Designing a nanobody against a bacterial Ig-like domain

One asparagine stood apart in the binding site on this bacterial Ig-like domain-containing protein: it lay in a loop, while the rest of the site lay on strands. The binder was a 121-residue nanobody, numbered here sequentially along its chain rather than by an antibody scheme. All structures were computed, so every effect on binding should be read as a prediction, not a measurement.

Target sequence: MKNNLRLAWLPLAFFLLLASSTLWSADLVTGKWNCSGKGPDDEDVQFVLDLKQSGEKVTGTLTVGDDTYDISDGSIQGNSLELVTDIKGNHYVSTAIVESHKITASWKNDGGQTGHWEGEKTN

Starting nanobody: DVQLQESGGGSVQAGGSLTLSCTASGLTSDYIYMGWYRQAPGKERELIATIDRDGIAIYKDSVQGRFIITRDNTGDNTKSTVTLQMNRLKPEDTAVYYCNTWRWGTGEHTWGQGTRVTVSS

Computed backbone of the complex, before any changes:
Amino acid sequence: MKNNLRLAWLPLAFFLLLASSTLWSADLVTGKWNCSGKGPDDEDVQFVLDLKQSGEKVTGTLTVGDDTYDISDGSIQGNSLELVTDIKGNHYVSTAIVESHKITASWKNDGGQTGHWEGEKTN
Amino acid sequence: DVQLQESGGGSVQAGGSLTLSCTASGLTSDYIYMGWYRQAPGKERELIATIDRDGIAIYKDSVQGRFIITRDNTGDNTKSTVTLQMNRLKPEDTAVYYCNTWRWGTGEHTWGQGTRVTVSS
């Protein structure tokens, strides 16, 4: 149940972002973030992001309850953060605005469902 | 082939309101988000609001509750108009405001030419 066509598109998008990066960028996202939002069935969801920023590239994990998922791809340009996660076969892309201790985001999945989440940095 | 045209900038006293408008043409289905960035004198350009095709918006905290982004997609899937209603303006809102969209998947950004907003105390 992997989304092979979407994987081909996502690497191209992130290659373009990396090609414009500098080796030094302000580190806005490294740390742990306590997040909450609505899932695809309008259910309340709480999760933890453990993120690491290196230049414009963002990596890390997303933990929901006892389950931990890798961030499939992530990038930041200025204060604009984009995260890609695959959760139990569902492909999610989040577009977010980052501030010093807060992330405000919307997500969209392959089924066309959308939602919001926000996070607070815990360090 | 995506083109963006901003309008609506100008000068206003603190506490006043302005509405910025951005018309987009040449959109394809992979241009999901449109947004407003601003660049204050001596500062980096920052994203302050985004909106998707369904009207789902997010805002930077400093503008939440004062700025309202809306989007009207014409019956032609290739065109959109995005507005930014800016209320209770403060001198720190003085900046050049840029309309922006990007291609999902490739990350290719298209920028408008910018419109200047000046808020005097």

In the starting model, the binder's CDR2 residue Ile58 rested on target Ala96, Ile97, Thr104, Ala105 and Ser106. Binder Tyr33 in CDR1 met target Thr95, and Trp104 in CDR3 met target Val93. From the framework, Leu47 made a backbone hydrogen bond to that loop asparagine, Asn79, while Lys60 and Asp61 paired with target Glu99 and Lys102. Each candidate was made from, and compared with, the best design so far, called the incumbent.

The first candidate, I56R/I58V in CDR2, was predicted to be strongly deleterious. Ile56 had only grazed target Thr114 and His116, whereas Ile58 had been well packed. The candidate gave no reliable pose, so new contacts could not be read. A shorter valine may have underfilled its patch, or the charged arginine may have fitted poorly.

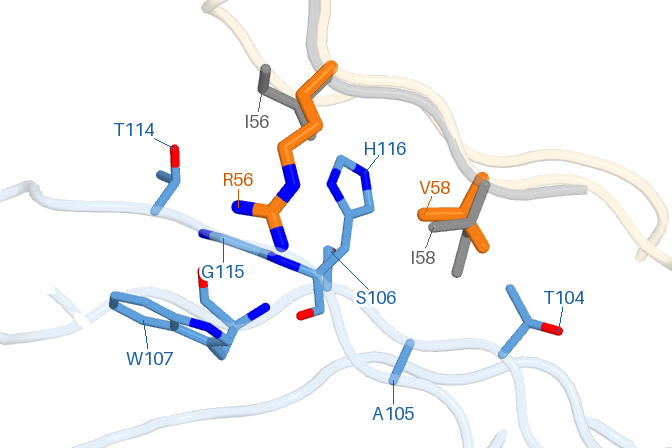
I56R/I58V laid onto the earlier pose near target Thr104, Ser106, Thr114 and His116, with old side chains gray, new ones orange and target residues blue. The close-ups each come from a single predicted structure, whose polar contacts are dashed; a bond that most other predictions lack is treated as absent in the text.

G107H, in CDR3, was predicted to be beneficial. Glycine had made no lasting contact, but histidine lay against target Ser75 and hydrogen-bonded to it, and binder Asp52 gained a salt bridge to target Lys108. A polar ring plausibly suited this hydroxyl-bearing spot. This candidate became the incumbent.

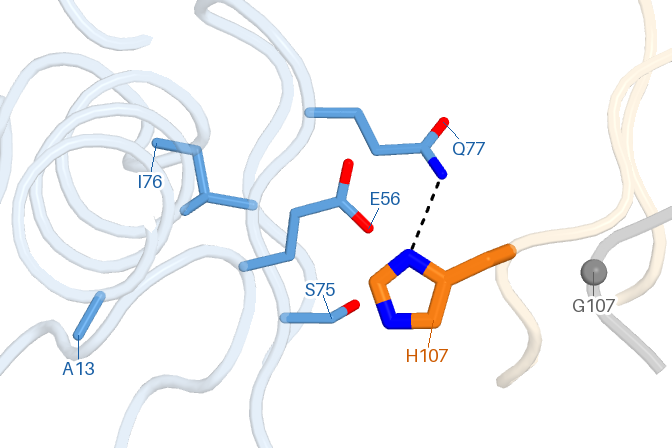
G107H beside target Ser75, Ile76 and Gln77.

The prediction for Y33F/T106L was neutral. Phe33 kept target Thr95 and added Val93, while Leu106 in CDR3 packed against target Asp73 and Glu82, where threonine had only brushed Glu82. Those gains may have been offset by losing the Asp52 salt bridge and the packing of binder Asp61 and His107 on target Lys102 and Ser75, respectively.

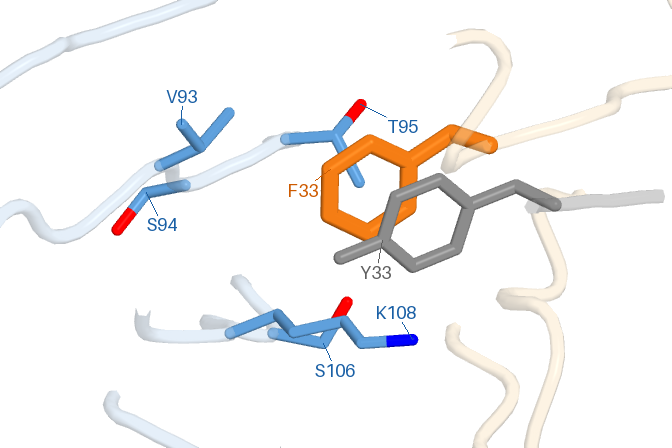
Y33F near target Val93, Ser94 and Thr95.

I56T was also predicted to be neutral. Threonine preserved the incumbent's packing on target His116 and added a hydrogen bond to target Thr114. An exposed hydrogen bond often merely replaces one with water, which could explain the lack of gain.

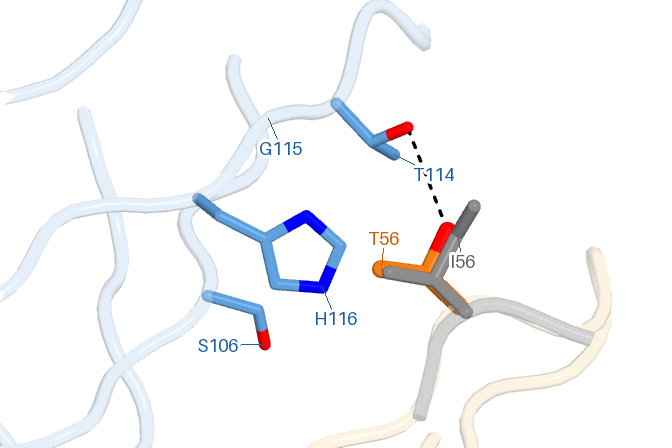
I56T next to target Thr114 and His116.

With D54E/A57S in CDR2, the predicted effect was again neutral. Glu54 formed the same salt bridge to target Lys108 as aspartate had, and Ser57 kept alanine's backbone hydrogen bond to target His116. Both changes conserved the chemistry in use, and neither was carried forward.

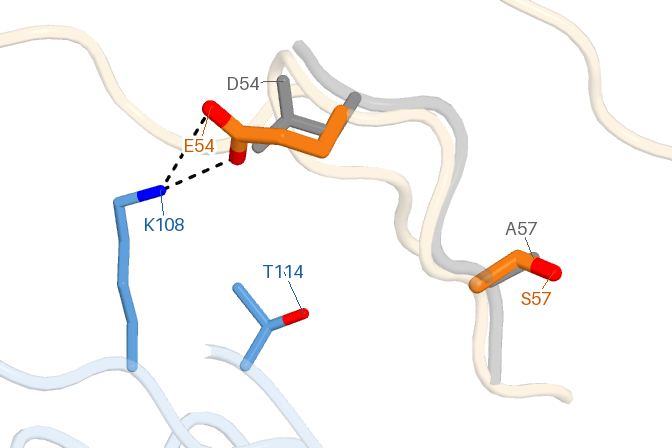
D54E/A57S with target Lys108 and Thr114.

I58T was predicted to be strongly deleterious. Threonine still reached target Ile97, Thr104 and Ala105 but lost Ala96. Binder Asp61 also stopped packing on target Glu99, although Trp104 picked up target Val84. This single change suggested that the largely nonpolar patch needed isoleucine's bulk and hydrophobicity, which would fit the earlier valine result too.

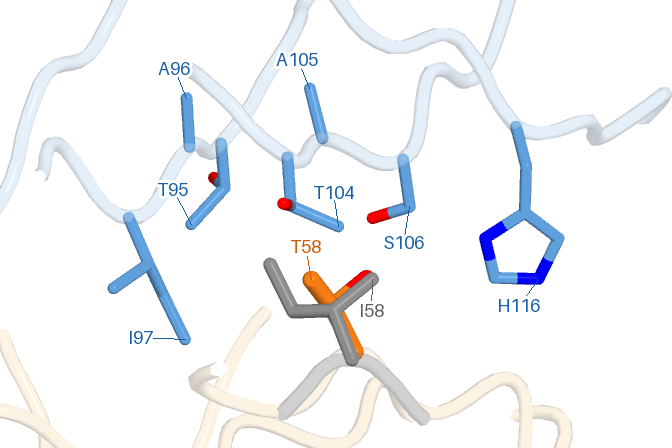
I58T among target Ala96, Ile97, Thr104 and Ala105.

For Y33F/D54R, the prediction was strongly deleterious. Tyr33 had packed on target Thr95 and Asp54 had paired with target Lys108, but the candidate could not be placed with confidence. Since Phe33 had already appeared in a neutral candidate, the likelier cause was arginine bringing a positive charge toward the lysine.

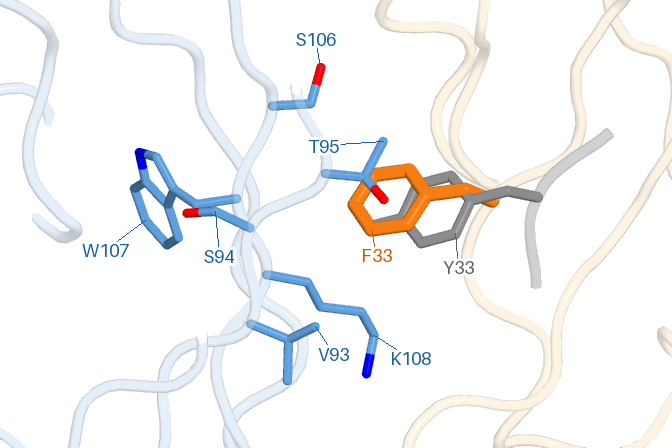
Y33F with target Val93, Thr95 and Lys108.

On its own, Y33L was predicted to be strongly deleterious. Leucine still touched target Thr95, and the only contact lost was binder Asp61 packing on target Lys102, so the contacts did not explain so large a drop. Perhaps a branched aliphatic group fitted the sheet less well than a flat ring.

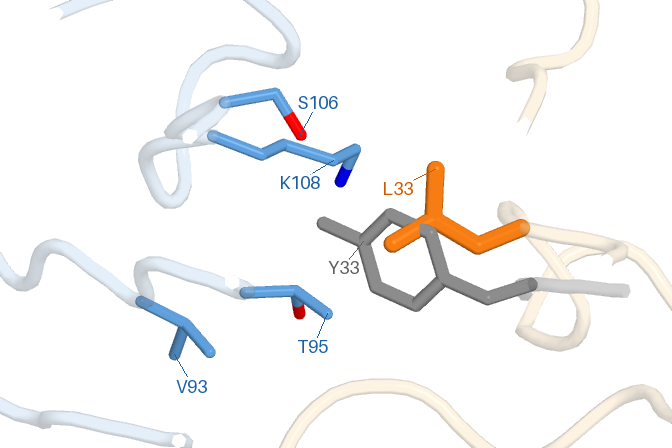
Y33L facing target Val93 and Thr95.

H107S came out neutral in the prediction. Serine gave up histidine's hydrogen bond and packing at target Ser75, only skimming Ser75 and Gln77, while binder Trp104 gained target Val84. The Ser75 bond therefore seemed dispensable, and histidine's earlier benefit may have come partly from replacing a flexible glycine. His107 stayed in the incumbent.

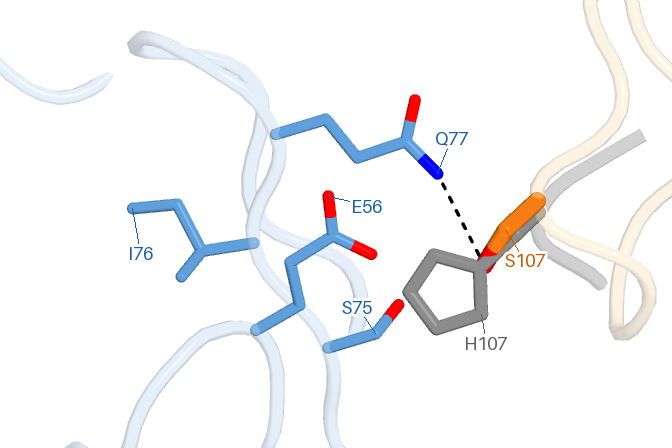
H107S near target Ser75 and Gln77.

Y33N/T106V was predicted to be beneficial. Asn33 replaced tyrosine's packing on target Thr95 with a hydrogen bond, which leucine's side chain could not have offered, and Val106 lost threonine's faint touch on target Glu82. Binder Ile58 spread onto Thr95, while Lys60 lost its packing on target Ile97. Neither change could be credited alone, and both entered the new incumbent.

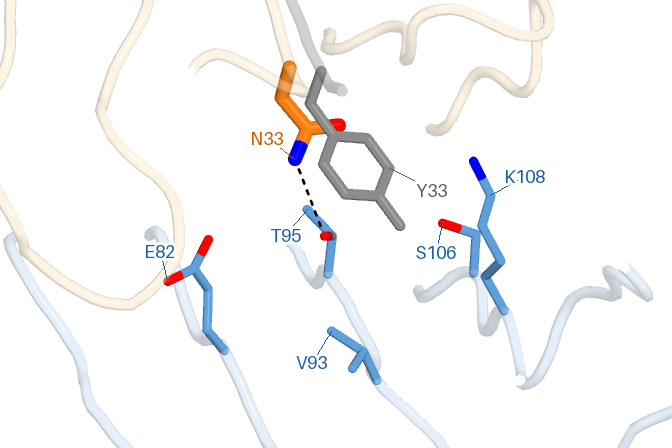
Y33N with target Glu82, Val93 and Thr95.

A neutral prediction followed for I32L/R53D. CDR1 position 32 made no steady contact with either side chain. In CDR2, Arg53 had made none either, whereas Asp53 formed a salt bridge to target Lys108. Binder Asp52 and Asp54 already paired with that lysine, so another acid may have added little.

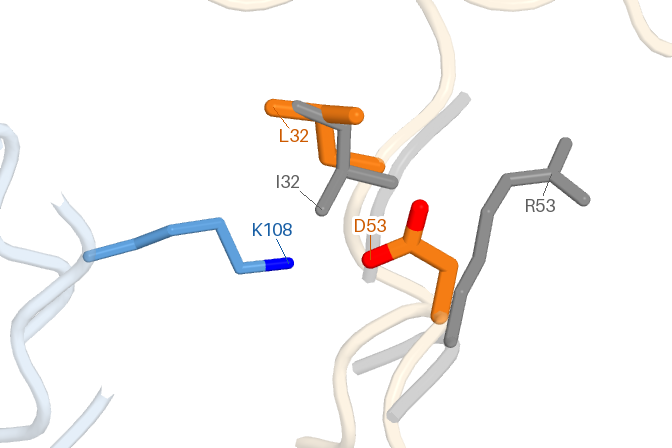
I32L/R53D with target Lys108.

D54S/H109N was likewise predicted to be neutral. Ser54 gave up the salt bridge to target Lys108, and Asn109 in CDR3 kept histidine's hydrogen bond to target Gln77. Binder Lys60 regained target Ile97, and His107 gained backbone-mediated hydrogen bonds with target Gln77 and Ser80. These may have compensated, but losing the acid at 54 appeared more tolerable than reversing its charge.

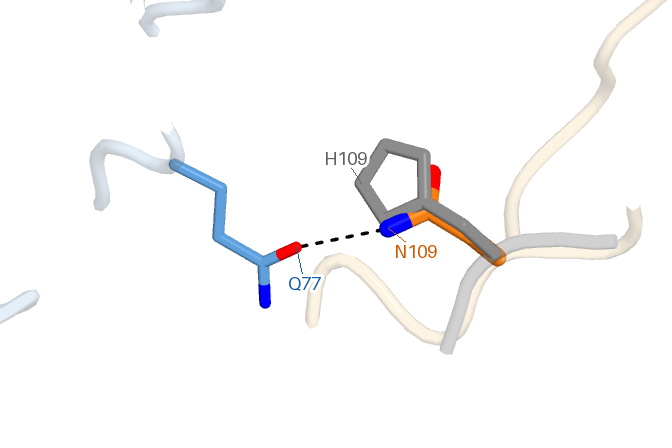
H109N beside target Gln77.

Y59L/G105N was predicted to be deleterious. At CDR2 position 59, leucine only grazed target Ile97 and Thr104, as tyrosine had. In CDR3, Gly105 had made a backbone hydrogen bond to target Glu82, which Asn105 scarcely reached. The loop may have needed glycine's conformational freedom, though the loss of Tyr59 could also have mattered.

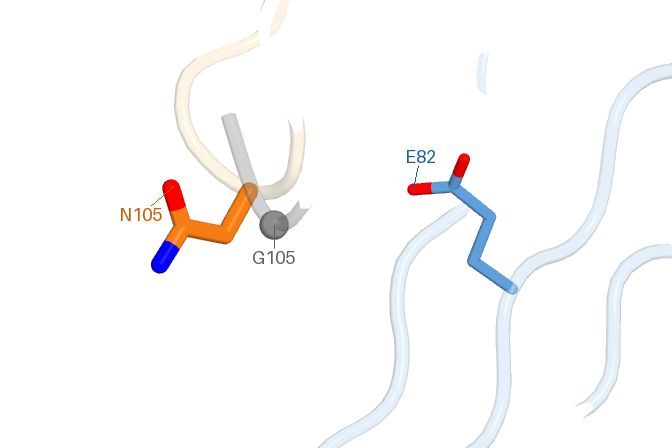
G105N near target Glu82.

The predicted effect of A57P/Y59R was strongly deleterious. Ala57's backbone hydrogen bond to target His116 vanished, and neighboring binder Ile58 lost target Ala96. Arg59 remained as marginal to the interface as tyrosine. Proline lacks an amide hydrogen and constrains the backbone, making it the likelier cause, although the pair was not separated.

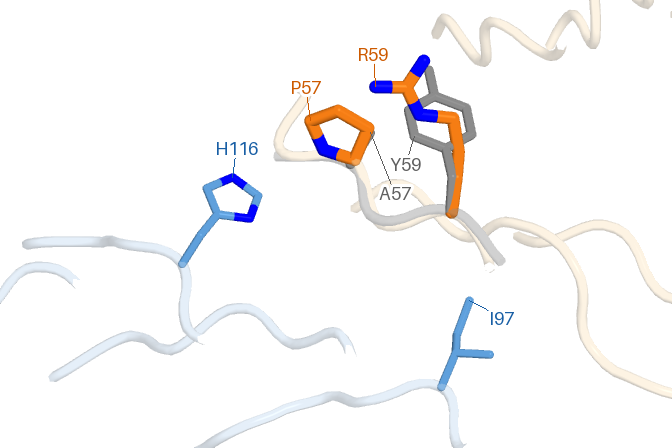
A57P/Y59R with target Ile97 and His116.

N33F/R53D was predicted to be beneficial. Phe33 traded the hydrogen bond to target Thr95 for packing across Val93, Ser94 and Thr95, and the previously unengaged position 53 now packed against target Lys108 and formed a salt bridge with it. Binder Ile32 reached target Val93 and Lys108, and framework Tyr37 hydrogen-bonded to target Ser80. Lost were the Asp52 salt bridge, Asp61's packing on target Lys102 and binder Trp102's hydrogen bond to target Glu82. Both new residues had appeared in neutral candidates, so the gain probably depended on their combination or context. This candidate became the incumbent.

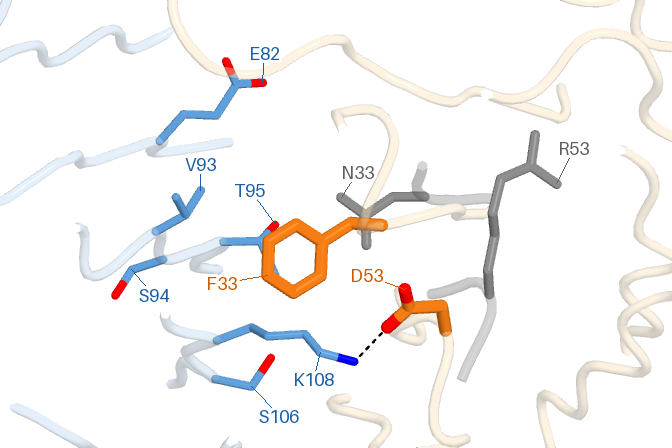
N33F/R53D with target Val93, Ser94, Thr95 and Lys108.

That incumbent was the best design overall. It differed from the start by Y33F/R53D/T106V/G107H, had a confidently modeled interface and was predicted to be a large improvement.

Final nanobody: DVQLQESGGGSVQAGGSLTLSCTASGLTSDYIFMGWYRQAPGKERELIATIDDDGIAIYKDSVQGRFIITRDNTGDNTKSTVTLQMNRLKPEDTAVYYCNTWRWGVHEHTWGQGTRVTVSS

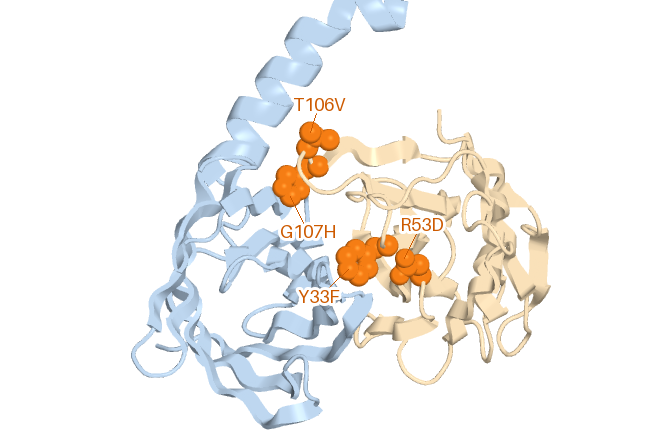
The final complex, with the target pale blue, the binder pale orange and side chains that differ from the start shown as orange spheres.

Overall, the predictions favored hydrophobic cover on the target's strands: binder Ile58 over target Ala96, Ile97, Thr104 and Ala105, and Phe33, Trp102 and Trp104 around target Val93 and Thr95. Position 33 accepted an aromatic ring or a hydrogen-bonding asparagine. Around this core, the models favored acids at binder 53 and 54 facing target Lys108, Lys60 and Asp61 opposite target Glu99 and Lys102, and a polar residue at 107, where histidine ended up bonded to target Asp73 and Glu82. They also supported a small residue at 57 whose backbone could bond to target His116, and keeping Gly105 and Tyr59. They argued against a smaller or polar residue at 58 and leucine at 33 and, less certainly because these came in paired changes, against proline at 57 and arginine at 54, 56 or 59.